The starting design is a 91-residue minibinder against serine acetyltransferase from Bacteroidales.

Target: MDRDCIYLILFFLRVATKARVGKNCLITPEVVIGTKHTFDNVPTIGDNVEIALRAKIIGKVFIGNNVVIAPNLVVVKDIPDNCVVSGIPAKIIKKDGIKVNSN

Starting binder: DPYINLLVVFVIDRKGKTGVFPVRISEEDYEEAAREVVRLLRKRYKNIRVLGEEYARGFNTSLIENLDERLERGFPSPVEEAVEEIKRFLN

Predicted starting complex, target first:
């Protein structure tokens, strides 16, 4: 990084006005925190959540604390605390630091 | 409108100090608003480099806490006001 430069990073974010987002969350570019069907169906997102590039969190869903949401994911179901969610379709791949096996 | 559209400007000054500046925009013109922010800052500062979105990790999201209440109070700033806030941060 050039010591004589000012650096800018500019990106777009679209957020439902009634959504709730906790503290210390990591939001990356082109994330959508959105409604489903009605204005009141909005996400509630806990503390220390990482929402990776282009992920979409849609509708009346509750995202717990200490959650990692992988890039490009569309989240439409609740996610408990301490989870890593990945894949298409979205599924929990780690919980409380432990890999979750699913069929 | 059930949504707010934000241009987020992440700034790294010459000493490596970071700031995050949300800018209210219309949905239709995110790219034009981004160009206008850069254009206005380049009137004052010669050495501005724009980085790709991959460099945007780690910014604080408290900017969107209590969004309904803050929207009534004029959050986030329109382009011209946001640029002035960035200038104050850089000075």
């Amino acid at each position: 990084m050039d010591r004589d430069c000012i650096y800018l990073i500019l990106f777009f974010l679209r957020v439902a006005t009634k959504a709730r987002v906790g503290k210390n969350c990591l939001i990356t570019p082109e994330v959508v925190i959105g409604t489903k069907h009605t204005f009141d169906n909005v996400p509630t997102i806990g503390d220390n959540v990482e929402i990776a590039l282009r992920a979409k969190i849609i509708g009346k869903v509750f995202i717990g604390n200490n959650v990692v949401i992988a890039p490009n994911l569309v989240v439409v179901k609740d996610i408990p605390d301490n989870c890593v969610v990945s894949g298409i379709p979205a599924k929990i791949i780690k919980k409380d630091g432990i890999k979750v096996n699913s069929n | 409108d059930p949504y707010i559209n934000l241009l987020v400007v992440f700034v790294i000054d010459r000493k490596g100090k970071t700031g995050v500046f949300p800018v209210r925009i219309s949905e239709e013109d995110y790219e034009e608003a981004a160009r206008e922010v850069v254009r206005l800052l380049r009137k004052r500062y010669k050495n501005i480099r724009v980085l790709g979105e991959e460099y945007a990790r780690g910014f604080n999201t408290s900017l969107i806490e209590n969004l309904d209440e803050r929207l009534e109070r004029g959050f986030p700033s329109p382009v011209e006001e946001a640029v002035e806030e960035i200038k104050r941060f850089l000075n």

The binder's first strand pairs with the target from Tyr7 to Thr17, its third strand holds target Ile6 and Leu8, and its first helix covers target Leu8, Leu10 and Phe12. Nothing here is measured: the structures are predicted, and each effect comes from comparing modelled interfaces. Each step alters the incumbent, the best design so far. Residues are the binder's unless marked as the target's.

## Step 1: Asn5 and Glu27

What does N5S/E27Y do? Predicted binding is unchanged. Asn5 in the first strand gives up its hydrogen bond to target Arg14, and Glu27 in a loop its salt bridge. Tyr27 packs against target Phe12 and Arg14 instead, perhaps compensating. The starting design stays.

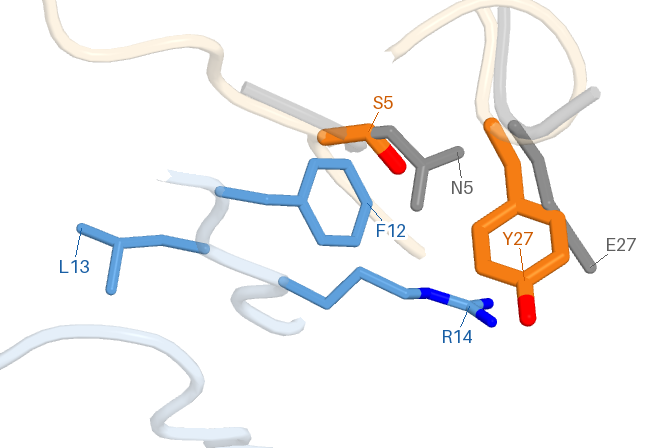
N5S/E27Y near target Phe12, Leu13 and Arg14, with old side chains gray, new ones orange and the target blue. In every panel, a dashed line is a polar contact in that particular model; the discussion ignores those that don't recur across predictions.

## Step 2: Asn47

How does the loop swap N47R fare? It ranks level and is not kept. A hydrogen bond to the backbone of target Asp4 gives way to a salt bridge with target Asp2, while backbone pairing with target Ile6 persists.

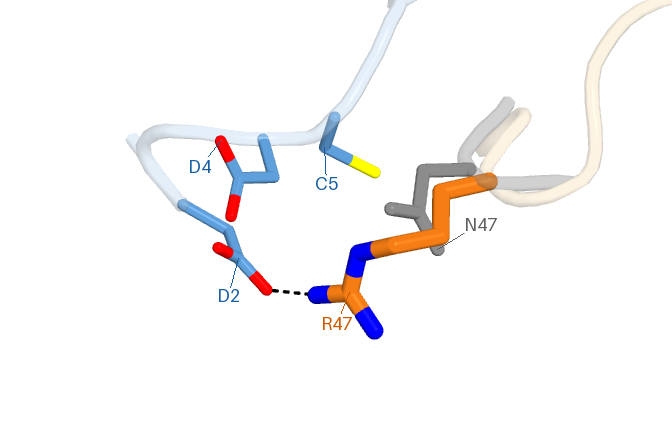
N47R beside target Asp2, Asp4 and Cys5.

## Step 3: Val11 and Leu71

What follows from V11T/L71M? There is no predicted gain or loss, so the incumbent stands. Threonine, shaped much like valine, still packs on target Leu8 from the first strand. In the second helix, Met71 lets go of target Thr17.

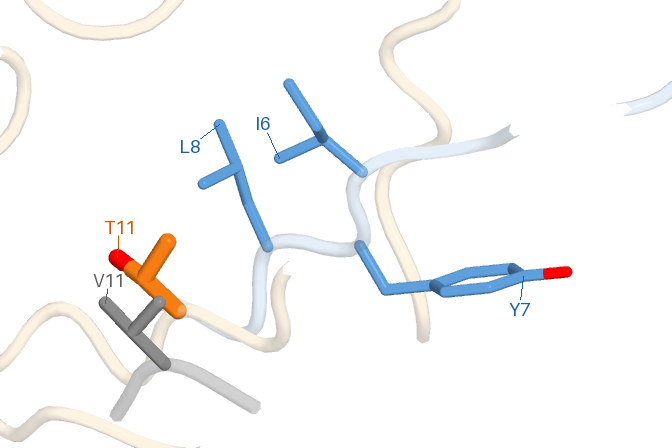
V11T with target Ile6, Tyr7 and Leu8.

## Step 4: Asp1

What happens with D1Y at the binder's tip? The ranking holds steady, and the swap is dropped. Asp1 only grazes target Thr17, and tyrosine finds no lasting partner.

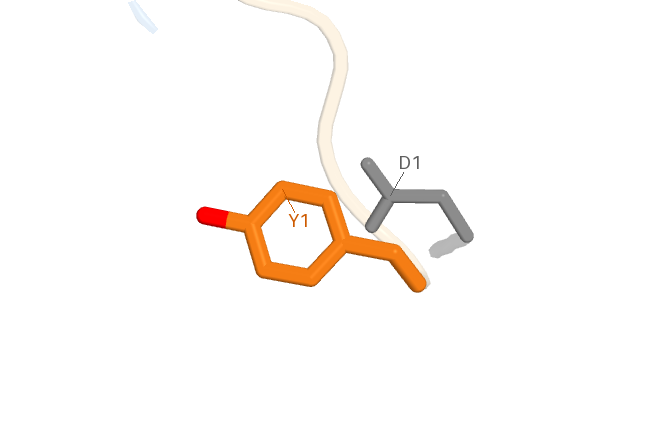
D1Y, with no target residue near enough to draw.

## Step 5: Arg57

Does R57M shift the prediction? Not appreciably, and Arg57 stays. This loop arginine merely brushes target Leu26, and methionine is just as marginal against target Phe11.

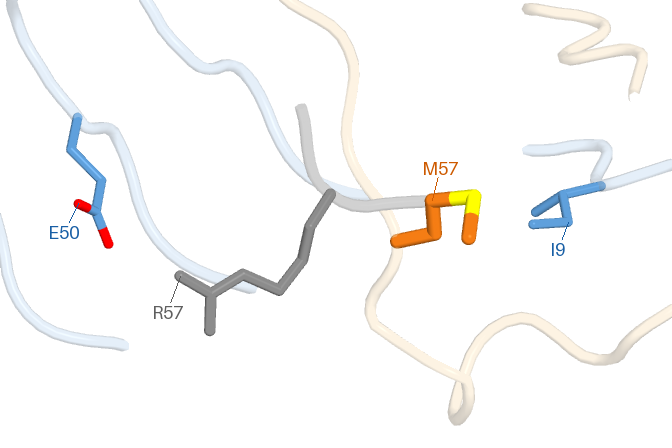
R57M with target Ile9 and Glu50.

## Step 6: Val8

What does V8A do in the first strand? Predicted binding is unchanged, and valine is retained. Alanine no longer reaches target Leu13 but keeps both packing and backbone pairing with target Phe11, which apparently suffices.

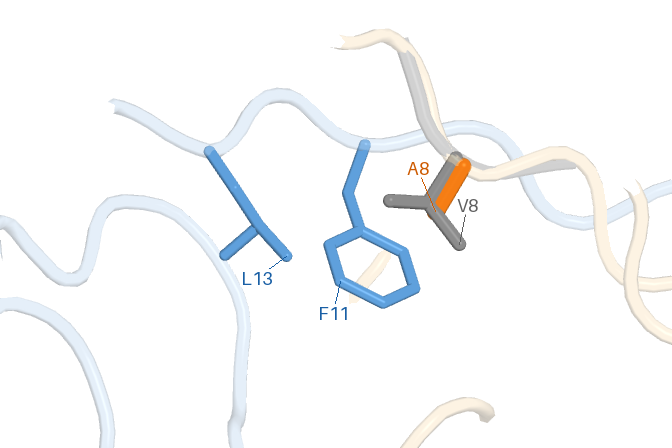
V8A beside target Phe11 and Leu13.

## Step 7: Tyr30

How does Y30R fare in the first helix? Predicted binding is improved, making this the incumbent. Tyrosine packed on target Phe11 and Phe12 and hydrogen-bonded to the backbone of target Leu10. Arginine keeps the Phe12 contact and adds a salt bridge to target Glu30, so its long, positively tipped chain seems to suit both neighbors. Binder Leu7 and Glu31 also settle against target Phe12.

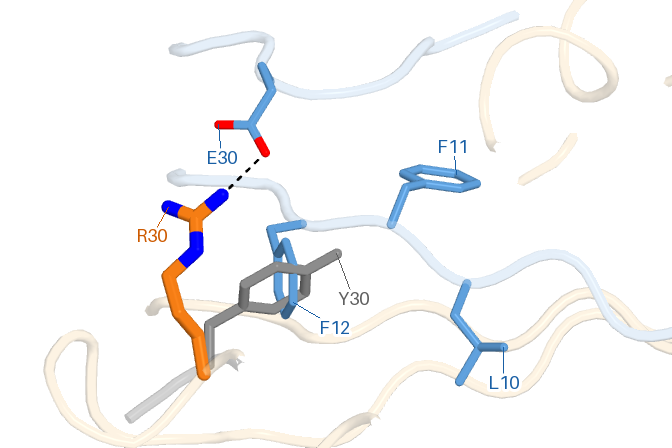
Y30R with target Leu10, Phe11, Phe12 and Glu30.

## Step 8: Tyr3 and Ala56

What comes of Y3V/A56F? It ranks far worse and is discarded. Tyr3, in the first strand, packed along target Arg14 to Ala16 and Gly34 and hydrogen-bonded to target Thr35; Ala56, in a loop, lay against target Phe11. The variant cannot be placed reliably, so lost tyrosine contacts and crowding by phenylalanine are both only possible causes.

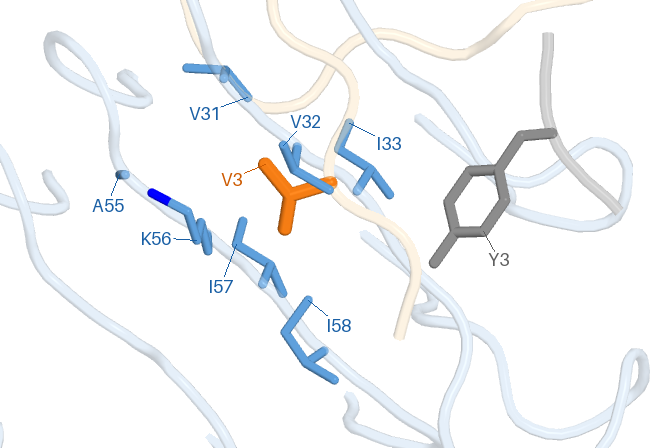
Y3V laid onto the earlier pose, near target Val31 to Ile33 and Ala55 to Ile58.

## Step 9: Leu7

What is the effect of L7S? The result is a predicted loss, so leucine stays. From the first strand it packs on target Leu10 and Phe12, whereas small, polar serine hardly reaches target Phe11. Binder Glu31 and Val38 lose their contacts too, suggesting that Leu7 holds a hydrophobic cluster together.

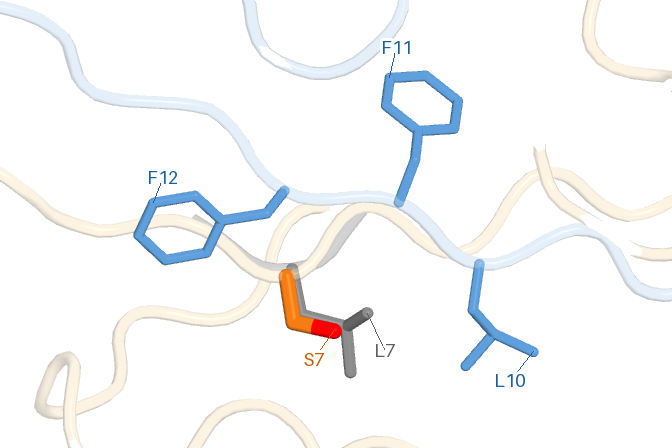
L7S with target Leu10, Phe11 and Phe12.

## Step 10: Leu71

Where does L71I rank? About level with the incumbent, which remains. Hydrophobic contact from the second helix simply moves from target Val15 to Thr17.

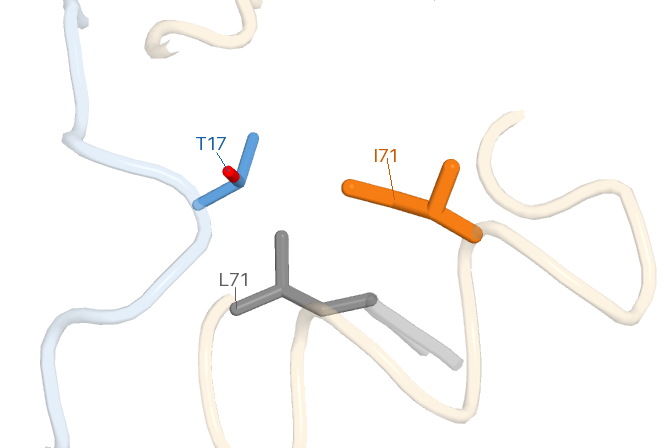
L71I near target Thr17, with the old binder laid onto the new pose.

## Step 11: Ile4 and Phe10

What does I4V/F10T do to the first strand's interface? It brings a predicted gain and becomes the incumbent, carrying Arg30 along. Both positions keep their backbone pairing, with target Val15 and Ile9 respectively, but shed packing on target Thr17 and Ile9. Elsewhere, Asp68 gains a salt bridge to target Arg20. Valine and threonine both favor strands, which may help, but the contacts do not clearly explain the gain, and neither swap is tested alone.

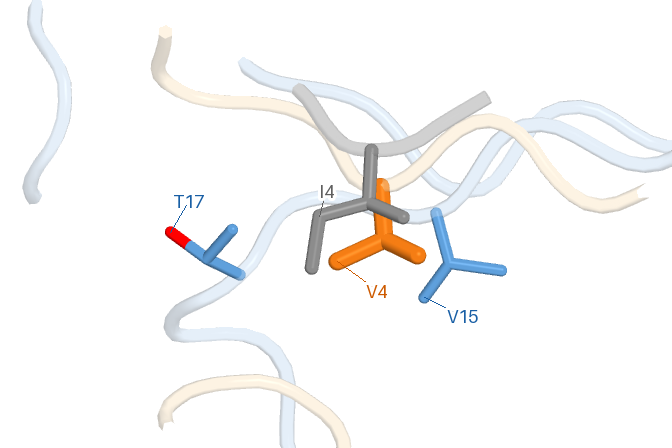
I4V beside target Val15 and Thr17.

## Step 12: Leu7 and Arg30

How does L7A/R30L compare? Predicted binding is reduced, and the pair is rejected. Ala7 loses leucine's packing on target Leu10 and Phe12. Leu30 lies against target Leu10 and Phe11 but cannot form the salt bridge. Either change could contribute.

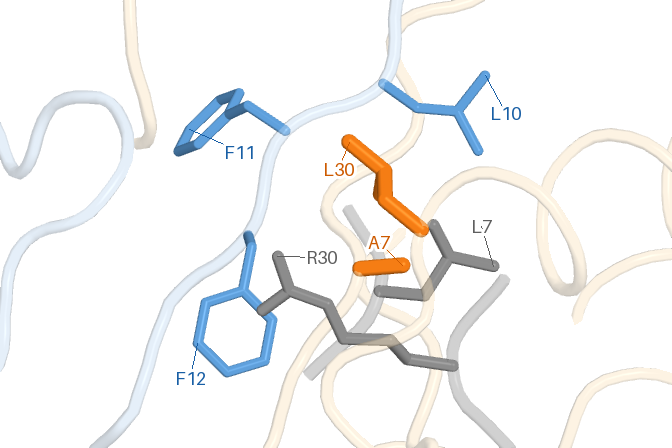
L7A/R30L near target Leu10, Phe11 and Phe12, with the old binder laid onto the new pose.

## Step 13: Arg30

What about R30L alone? It ranks far worse, so arginine stays. Leucine still packs on target Phe12, pointing to the missing salt bridge with target Glu30 as a likely cause. Charge may not be everything, since this loss exceeds that of L7A/R30L, where leucine packs differently.

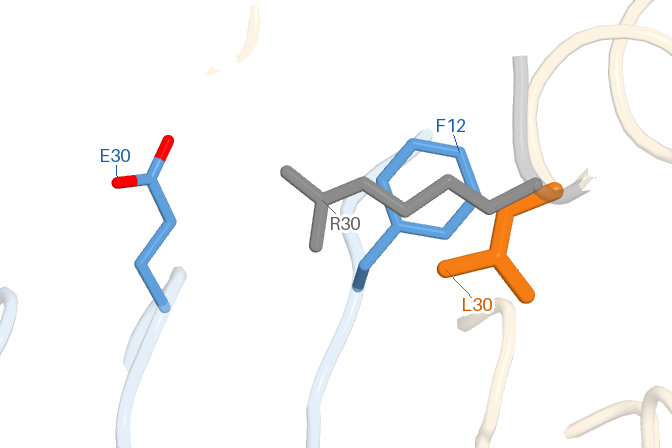
R30L with target Phe12 and Glu30.

## Step 14: Leu41

What does L41I do in the first helix? Predicted binding is unchanged, and the incumbent holds. Both side chains pack on target Leu8, which seems to accept either shape.

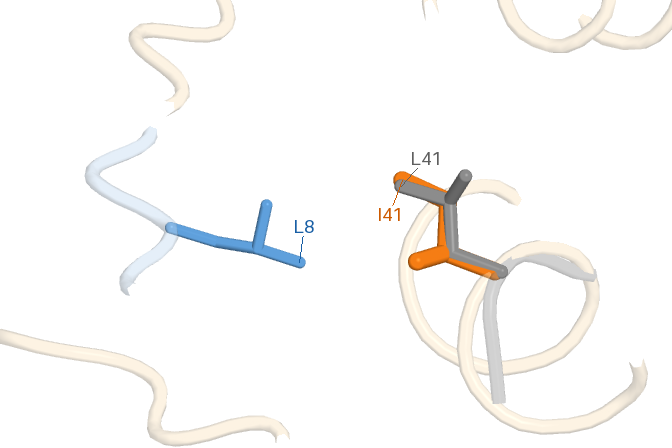
L41I against target Leu8.

## Step 15: Val9 and Val11

How does V9Y/V11Y turn out? A large predicted loss rules it out. These first-strand positions still touch target Leu10 and Leu8, and Tyr11 also reaches target Ile6. However, binder Arg14, Glu31 and Val38 lose packing, suggesting that one or both rings are too bulky for this face.

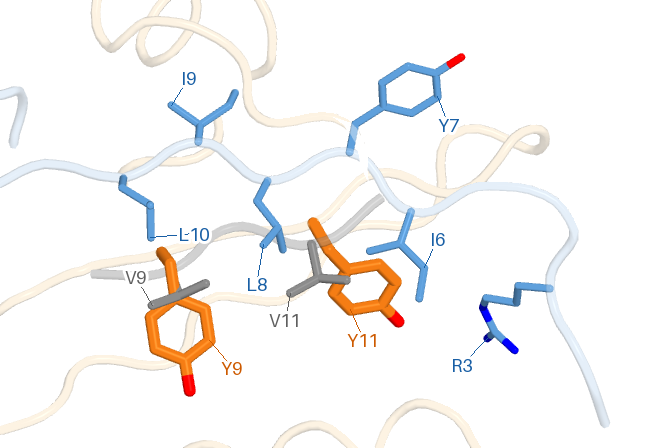
V9Y/V11Y with target Arg3 and Ile6 to Leu10.

## Step 16: Tyr55 and Leu71

What results from Y55D/L71R? Predicted binding is sharply reduced, and neither swap is kept. In its loop, Asp55 abandons tyrosine's packing on target Ile9. Arg71 still contacts target Val15 and Thr17 and adds a hydrogen bond to the backbone of target Ala19, but Asp68 and Glu72 lose their salt bridges to target Arg20. Lost packing or the added charge near Arg20 could be responsible.

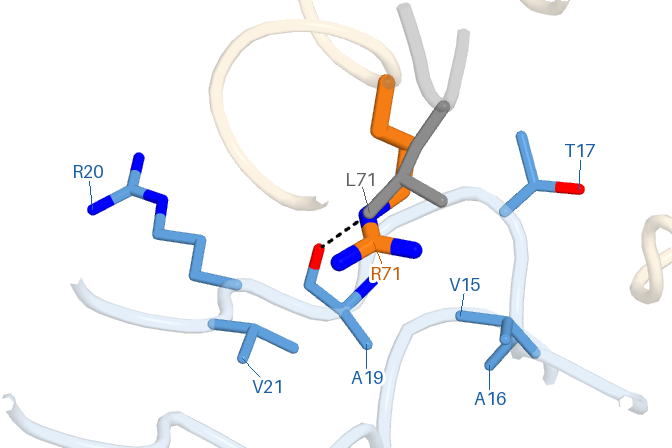
L71R near target Val15 to Thr17 and Ala19 to Val21.

## Step 17: Arg30 and Leu71

Where does R30N/L71S land? It ranks far worse, leaving the incumbent in place. Asn30 touches target Phe12 without bridging to target Glu30, and Ser71 loses target Val15 and Thr17. The result echoes R30L, though serine's share cannot be separated.

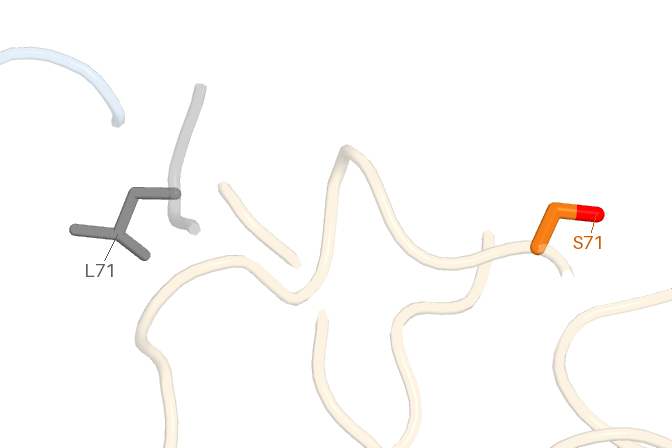
L71S, with the old binder laid onto the new pose and no target residue near enough to draw.

## Step 18: Asn47

What does N47W change? The ranking stays about the same, and it is not adopted. Tryptophan packs on target Asp4 instead of hydrogen-bonding to its backbone. As with arginine, pairing with target Ile6 survives, suggesting that the backbone matters most here.

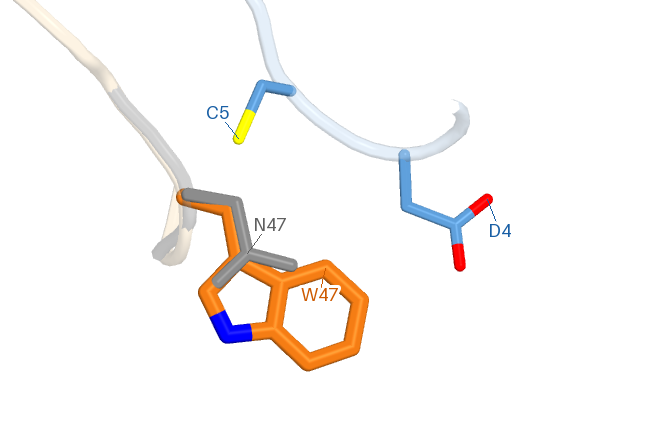
N47W beside target Asp4 and Cys5.

## The design and its target

The best design comes from step 11 and carries I4V/F10T/Y30R. It ranks far better than the start, with a confidently predicted interface.

Final binder: DPYVNLLVVTVIDRKGKTGVFPVRISEEDREEAAREVVRLLRKRYKNIRVLGEEYARGFNTSLIENLDERLERGFPSPVEEAVEEIKRFLN

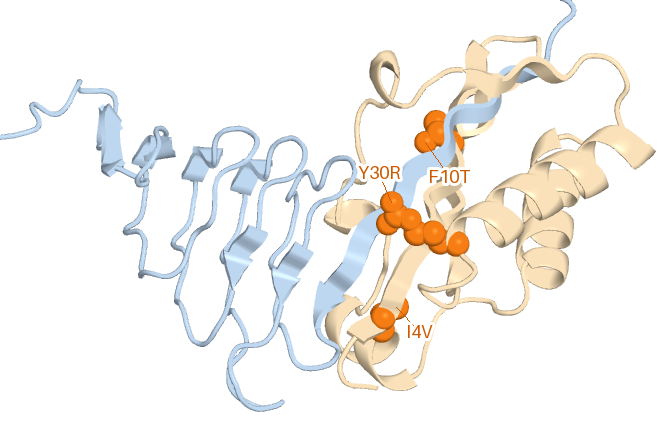
The final complex, with the target pale blue, the binder pale orange and the changed side chains as orange spheres.

The predictions favor a binder that pairs its backbone along the target's strand from Ile6 to Val15 and covers the hydrophobic side chains there. The clearest preferences are leucine at binder position 7, against target Leu10 and Phe12, and arginine at 30, reaching target Phe12 and Glu30. Compact side chains suit positions 9 and 11, and Val4 with Thr10 is favored as a pair. Tyr3, Ala56, Tyr55 and an aliphatic residue at 71 are worth keeping, although the losses there come only from paired swaps. Positions 1, 8, 41, 47 and 57 tolerate the alternatives tried.

The predictions argue against shrinking Leu7, replacing Arg30 with leucine or asparagine, placing tyrosines at both 9 and 11, and putting charges at both 55 and 71.